User: The target is a eukaryotic peptidyl-prolyl cis-trans isomerase: MTQVRAAHLLIKHTGSRNPVSRRTGEQVTLSPEQARQELESYQHRIIAEGLDEAFPKYATSRSDCGSFSNQGDLGFFGPGQMQRPFEEAAFALQPGEMSGIVSSDSGVHLIYRIA

The starting minibinder is: EDIVEKLRRLIKSVDDKEVRRKMRRVLRKIKRILRKLKRSGSEEDEAEFERLKNEFMIIYYGYDI

Predicted starting complex, target first:
């Protein structure tokens, strides 16, 4: 079965399935639109600074997913294991590529394919 | 801290009964392979341990990020 290894930077918002940041332990307060806007600013910073160095830095400092403590790295996963919008975006990338902004029930993501 | 205790805490944080059941199933396999590794582990056993950890975490991330 084909697998990919990907990392992500997640910003949660008030519409998220679990609106508590795994990084801070606090309930999130951003609206969906505010979360998207903030993630766009990170997207621009990551592109400007260089994906390989900036993505793990910002995933560590900002992501609301528990993977923040591992530079956003989720490990290997195959079809059917992640939410569909996330899976589709991750499988569409080549190693070393970053997605645009992806929305799922968890929040808004930037996805970086490691392998 | 003990890897088994860390994984038990993650299970407790999940409020979906079916997801918890899946996670517990994988944790049982992790406990079994850890016993093998402590006694006389092989490269095959170490690889299986890593695979099981990945399987556990993917169930968790697929449910509750």
């Amino acid at each position: 079965m084909t697998q990919v290894r990907a990392a992500h930077l997640l910003i949660k918002h008030t519409g998220s399935r679990n609106p508590v940041s795994r990084r801070t332990g606090e309930q999130v307060t951003l609206s969906p639109e505010q979360a998207r806007q903030e993630l766009e600013s990170y997207q621009h910073r990551i592109i400007a600074e260089g994906l390989d160095e900036a993505f793990p830095k910002y995933a560590t400092s900002r992501s609301d997913c528990g993977s923040f403590s591992n530079q956003g790295d989720l490990g290997f996963f195959g079809p059917g294991q992640m939410q569909r919008p996330f899976e589709e975006a991750a499988f569409a990338l080549q190693p070393g590529e970053m997605s645009g902004i992806v929305s799922s029930d968890s929040g808004v993501h930037l996805i970086y394919r490691i392998a | 801290e003990d890897i088994v205790e860390k994984l038990r805490r993650l299970i407790k944080s999940v409020d979906d009964k079916e997801v918890r059941r899946k996670m517990r199933r994988v944790l049982r396999k992790i406990k079994r392979i850890l016993r093998k590794l402590k006694r006389s582990g092989s490269e095959e056993d170490e690889a299986e341990f890593e695979r099981l950890k990945n399987e556990f975490m993917i169930i968790y991330y697929g449910y509750d990020i």

Where do they meet?

Advisor: The binder's helix 3 and terminal I65 lie across a site with two characters. Target L74, F76, F77, M82 and F86 offer hydrophobic surface, while target K12, R17, N18 and R22 form a polar, positively charged loop region. Every structure and effect on binding here comes from computation rather than experiment.

User: What does E50A+I58V do in the first round?

Advisor: Both sit in helix 3, where E50 has no stable target contact and I58 rests against target F76, F77 and Q81. The pair is predicted to bind better and is carried forward. V58 keeps target F77 and Q81, while A50 makes no lasting contact. A smaller side chain may fit more comfortably at 58, but neither mutation can be credited alone.

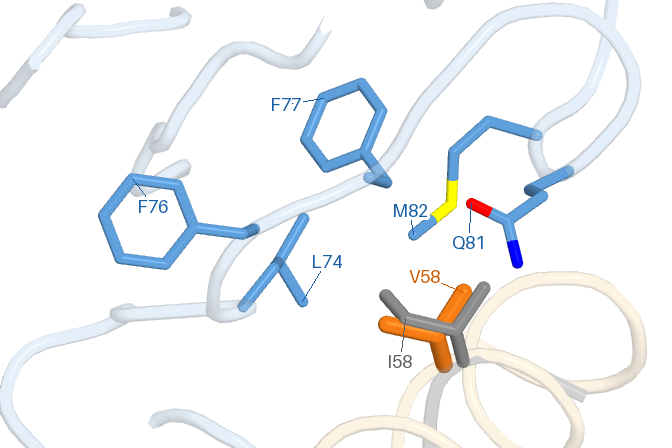
I58V beside target L74, F76, F77, Q81 and M82, with the old side chain gray, the new one orange and target residues blue. Only one of the repeated predictions is pictured each time, with dashes for its possible hydrogen bonds; the description keeps to bonds found in a majority of the models.

User: What about adding Y63Q?

Advisor: Y63, in helix 3, hydrogen bonds through its backbone to target R17. The predicted effect is positive, so Y63Q stays. Q63 keeps that bond while its neighbors shift: binder Y61 gains target G66, binder D64 trades target N18 for packing against R22 and C65, and binder I65 loses target L10. A slimmer polar side chain may help the helix end settle against the loops.

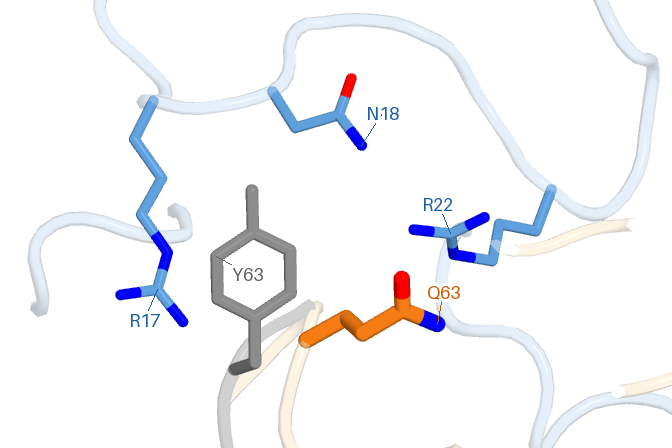
Y63Q with target R17, N18 and R22.

User: And G62A on top of that?

Advisor: G62, also in helix 3, makes its own backbone hydrogen bond to target R17. The mutant is predicted to bind far better and becomes the best design so far. That bond remains, binder Q63 gains hydrogen bonds to target N18 and R22, and the I65 backbone gains one to target S104. Alanine favors a helix more than glycine does, so it probably steadies this stretch.

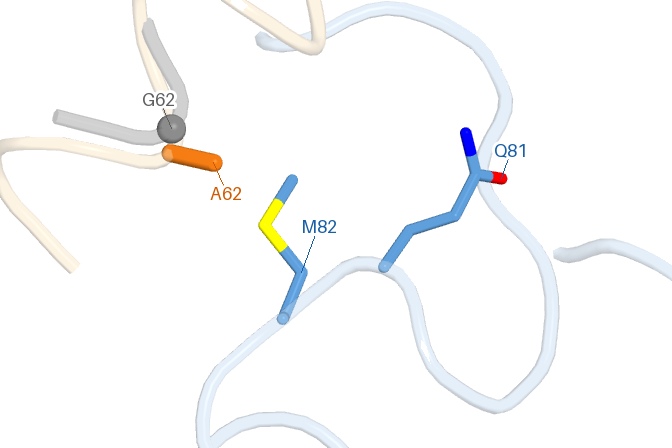
G62A with target Q81 and M82.

User: How does Y60E+D64N fare?

Advisor: In helix 3, Y60 only grazes target R22 and G66, whereas binder D64 forms salt bridges with target K12 and R22 and a hydrogen bond with N18. The predicted effect is strongly negative, and the pair is dropped. E60 bridges to target R22, but N64 makes only a backbone hydrogen bond to it, and binder Q63 loses hold of it. Charge at 60 apparently cannot replace charge at 64, though either mutation could be responsible.

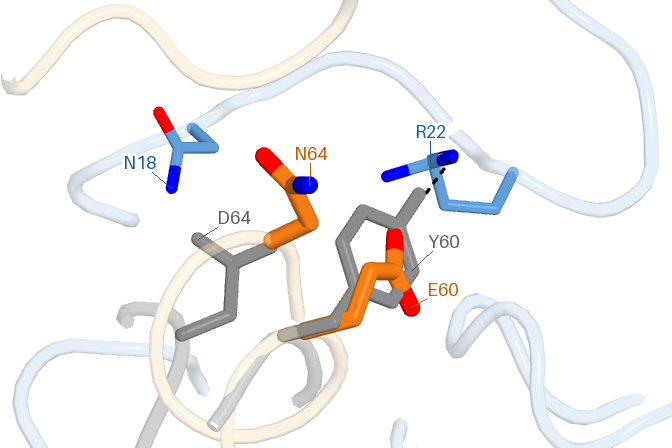
Y60E+D64N near target N18 and R22, with the old binder laid onto the new pose.

User: What about Y60F alone?

Advisor: This removes the hydroxyl from the tyrosine skimming target R22 and G66. Predicted binding is about the same, so Y60 stays. F60 leans on target R22, and hydrogen bonds appear from binder S13 to that arginine and from the Q63 backbone to target S106. Binder Q63 loses target R22 and Y61 loses target C65, so gains and losses may cancel.

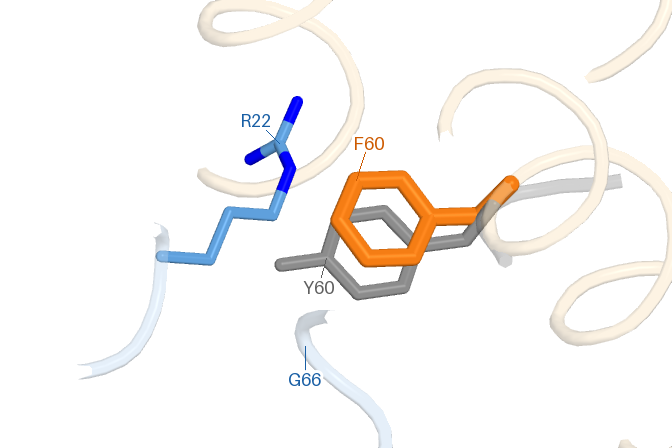
Y60F with target R22 and G66.

User: What happens with V58I+Q63E?

Advisor: V58 sits against target F77 and Q81, and Q63 hydrogen bonds to target R17, N18 and R22. This design is predicted to bind far worse than the best design so far and is set aside. E63 gains salt bridges to target K12 and R22, but binder D64 stops packing against both, and I58 only brushes the hydrophobic surface. Adjacent acids may compete for the same partners, or isoleucine may fit poorly; this round cannot separate the two.

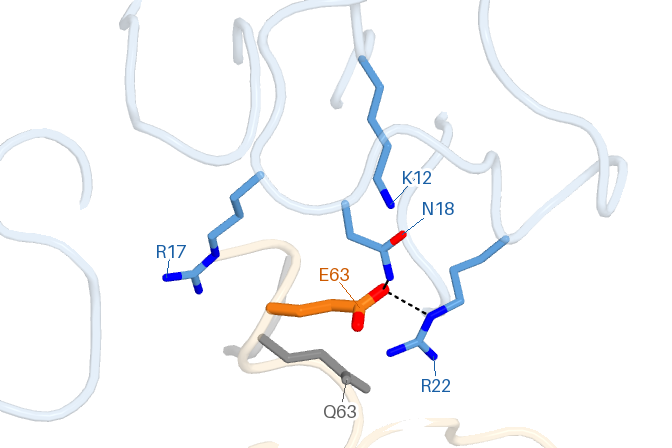
Q63E with target K12, R17, N18 and R22.

User: And K12R+K22R on the binder?

Advisor: These lysines, in helices 1 and 2, have no persistent contact with the target. The predicted effect is neutral, and neither mutation is kept. The arginines make none either, so keeping the same charge away from the interface probably changes little.

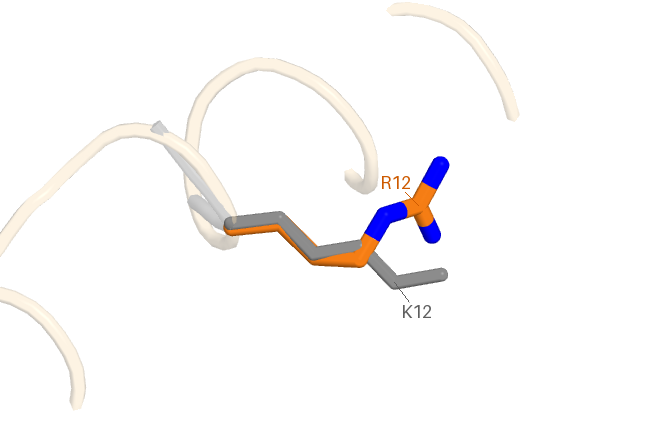
Binder K12R, with no target residue close enough to draw.

User: What if the pair is K12R+R32P?

Advisor: Like binder K12, R32 in helix 2 does not engage the target. The prediction is essentially unchanged, and the pair is left out. Neither replacement gains a contact. Proline usually disrupts helices, so this result says little about whether the fold would tolerate it.

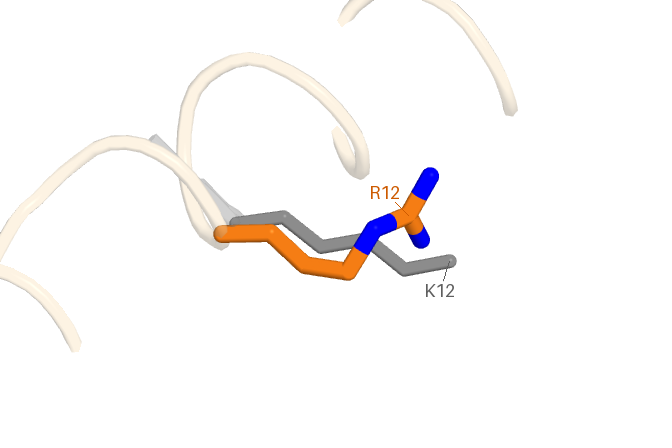
Binder K12R, without any target residue in drawing range.

User: What does D2T do?

Advisor: D2 lies in the binder's opening loop, with no regular target partner. The mutant is predicted to bind about as well and is not adopted. T2 also lacks a partner, and binder Q63 stops packing against target R22 at no evident cost.

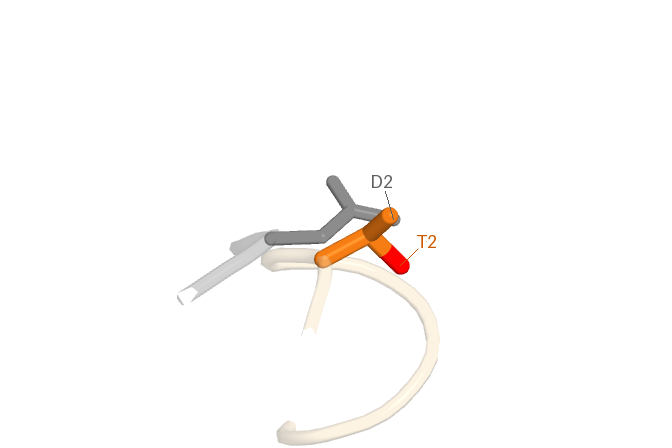
D2T, with no target residue near enough to show.

User: And its neighbor, I3L?

Advisor: I3, in helix 1, is outside the interface. The predicted effect is neutral, so isoleucine remains. L3 stays outside too, which probably explains the result, although binder Q63 again loses its packing against target R22.

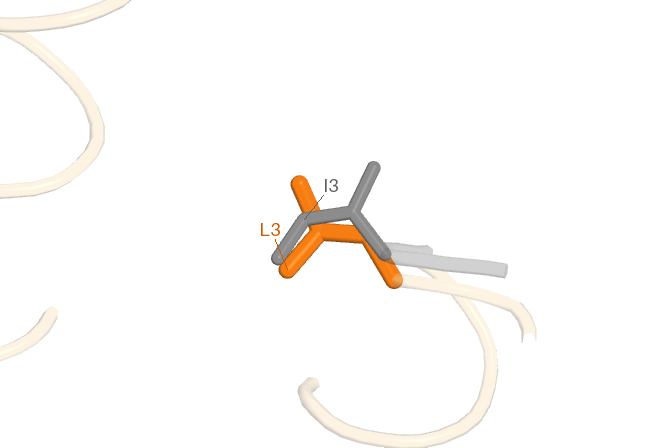
I3L, with no target residue within drawing distance.

User: How about L10D?

Advisor: Binder L10, in helix 1, makes no sustained target contact. Predicted binding hardly moves, and the mutation is not retained. D10 makes none either, while target R22 exchanges its contacts with binder Q63 for ones with S13 and Y60, perhaps an even trade.

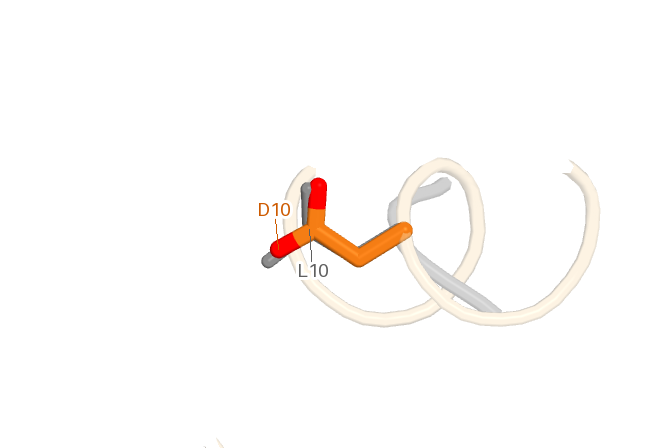
Binder L10D, with no target residue close enough to appear.

User: What does the round with D64E show?

Advisor: Binder D64 pairs with target K12 and R22 and hydrogen bonds to N18. With glutamate, the design is predicted to bind far worse, so aspartate stays. E64 keeps both salt bridges but loses the bond to target N18, and binder Q63 loses its hydrogen bonds to target N18 and R22. Charge alone seems insufficient: the extra methylene probably disturbs a closely spaced polar network.

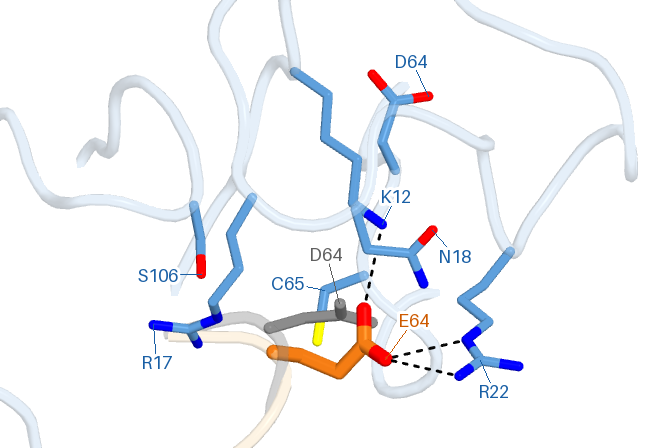
Binder D64E with target K12, R17, N18, R22, D64, C65 and S106.

User: And D64H+I65A?

Advisor: Binder D64 holds target K12, N18 and R22. I65, just beyond helix 3, nestles among target H8, L74, M82, F86 and H109, with its backbone bonded to target S104 and S106. The predicted effect is large and negative, and the pair is discarded. H64 contacts target R22 without a salt bridge, and A65 retains only the backbone bond to target S106. Lost charge pairing and lost hydrophobic burial could both contribute.

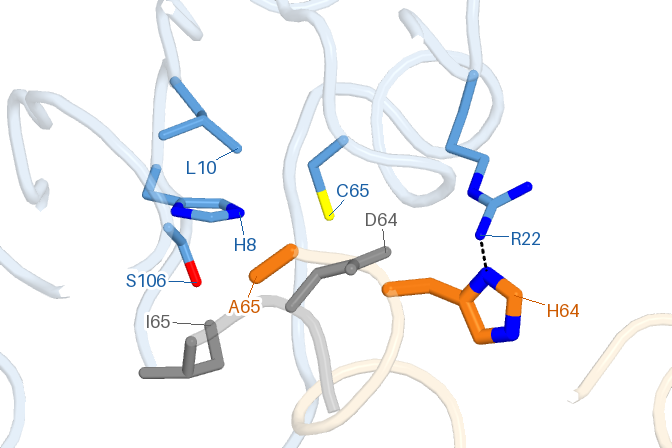
D64H+I65A near target H8, L10, R22, C65 and S106, with the old binder overlaid on the new pose.

User: What about D64K+I65T?

Advisor: These replace the same aspartate at the target's basic loops and the same isoleucine in its hydrophobic pocket. The result is predicted to bind much worse, leaving the best design so far unchanged. K64 brings positive charge close to target R22, while T65 gives up the pocket contacts and hydrogen bonds to target K12, R17, R22 and S106. Repulsion and a vacated pocket are plausible causes, in unknown proportions.

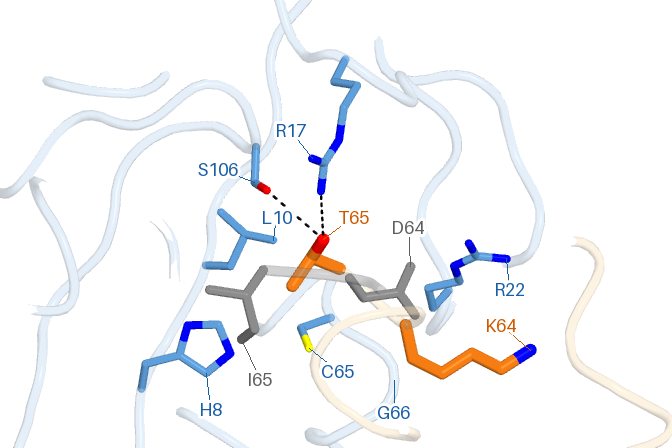
D64K+I65T near target H8, L10, R17, R22, C65, G66 and S106, with the old binder superimposed on the new pose.

User: How does Q63L+D64S compare?

Advisor: Together, binder Q63 and D64 engage target K12, R17, N18 and R22. The predicted effect is strongly negative, so both stay. L63 only skims target R17 and R22, and S64 rests against target C65 without salt bridges. Binder I65 gains contact with target Q83, apparently too little to make up for the lost polar network.

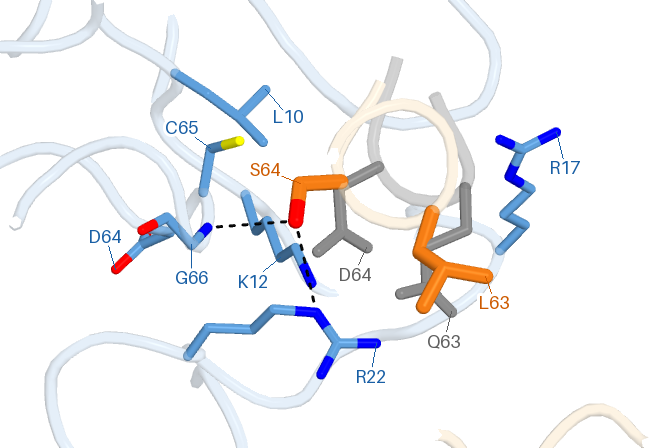
Q63L+D64S with target L10, K12, R17, R22, D64, C65 and G66.

User: And binder K22R by itself?

Advisor: This helix 2 lysine has no consistent target partner. Predicted binding is about level, and the mutation is not kept. The arginine finds no partner either, and binder Y61 loses target C65 with no apparent penalty.

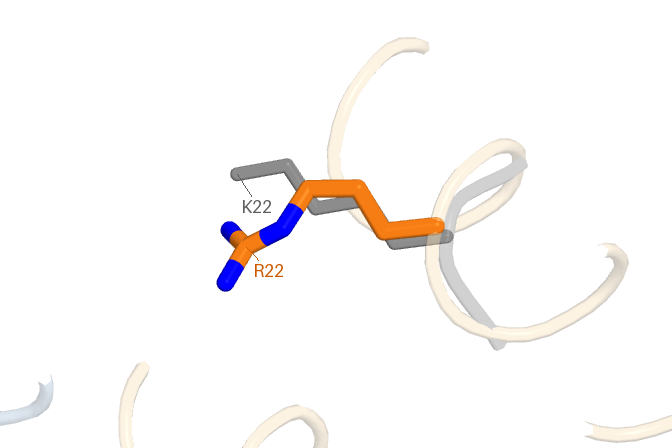
Binder K22R, with no target residue near enough to draw.

User: Which design is best overall?

Advisor: The one carrying E50A+I58V+G62A+Y63Q, which is predicted to bind far better than the start and has a confidently modelled interface: EDIVEKLRRLIKSVDDKEVRRKMRRVLRKIKRILRKLKRSGSEEDEAEFARLKNEFMVIYYAQDI

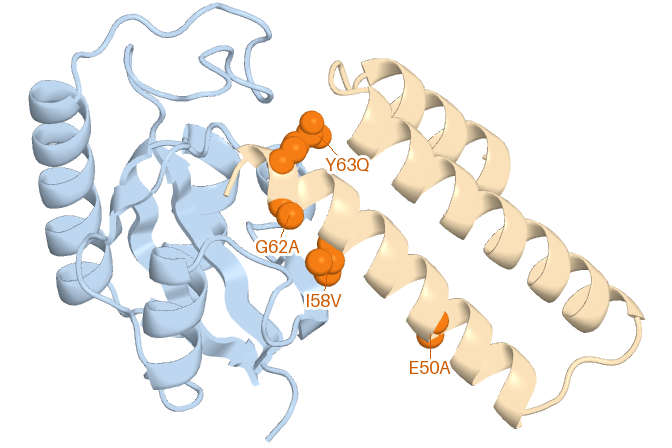
The whole final complex, with the target pale blue, the binder pale orange and side chains that differ from the start as orange spheres.

User: What does this target want from a binder?

Advisor: The predictions favor a helix whose end meets both the hydrophobic surface and the basic loops. Binder N54 hydrogen bonds to the backbone of target F76, and aromatic Y61 lies against target C65, G66, S67 and L74, though neither position is varied. Compact, hydrophobic V58 covers target F77 and Q81, and bulkier I65 fills the pocket; support for those two choices comes only from paired mutations.

The clearest predicted preferences are helix-favoring alanine over glycine at 62, glutamine over tyrosine at 63, and short, acidic aspartate over glutamate at 64. Position 60 accepts tyrosine or phenylalanine, and the mutations in the opening loop and first two helices make little difference. The predictions disfavor combinations that remove or reverse the charge at 64, put a small or polar residue at 65, or place leucine or a second acid at 63.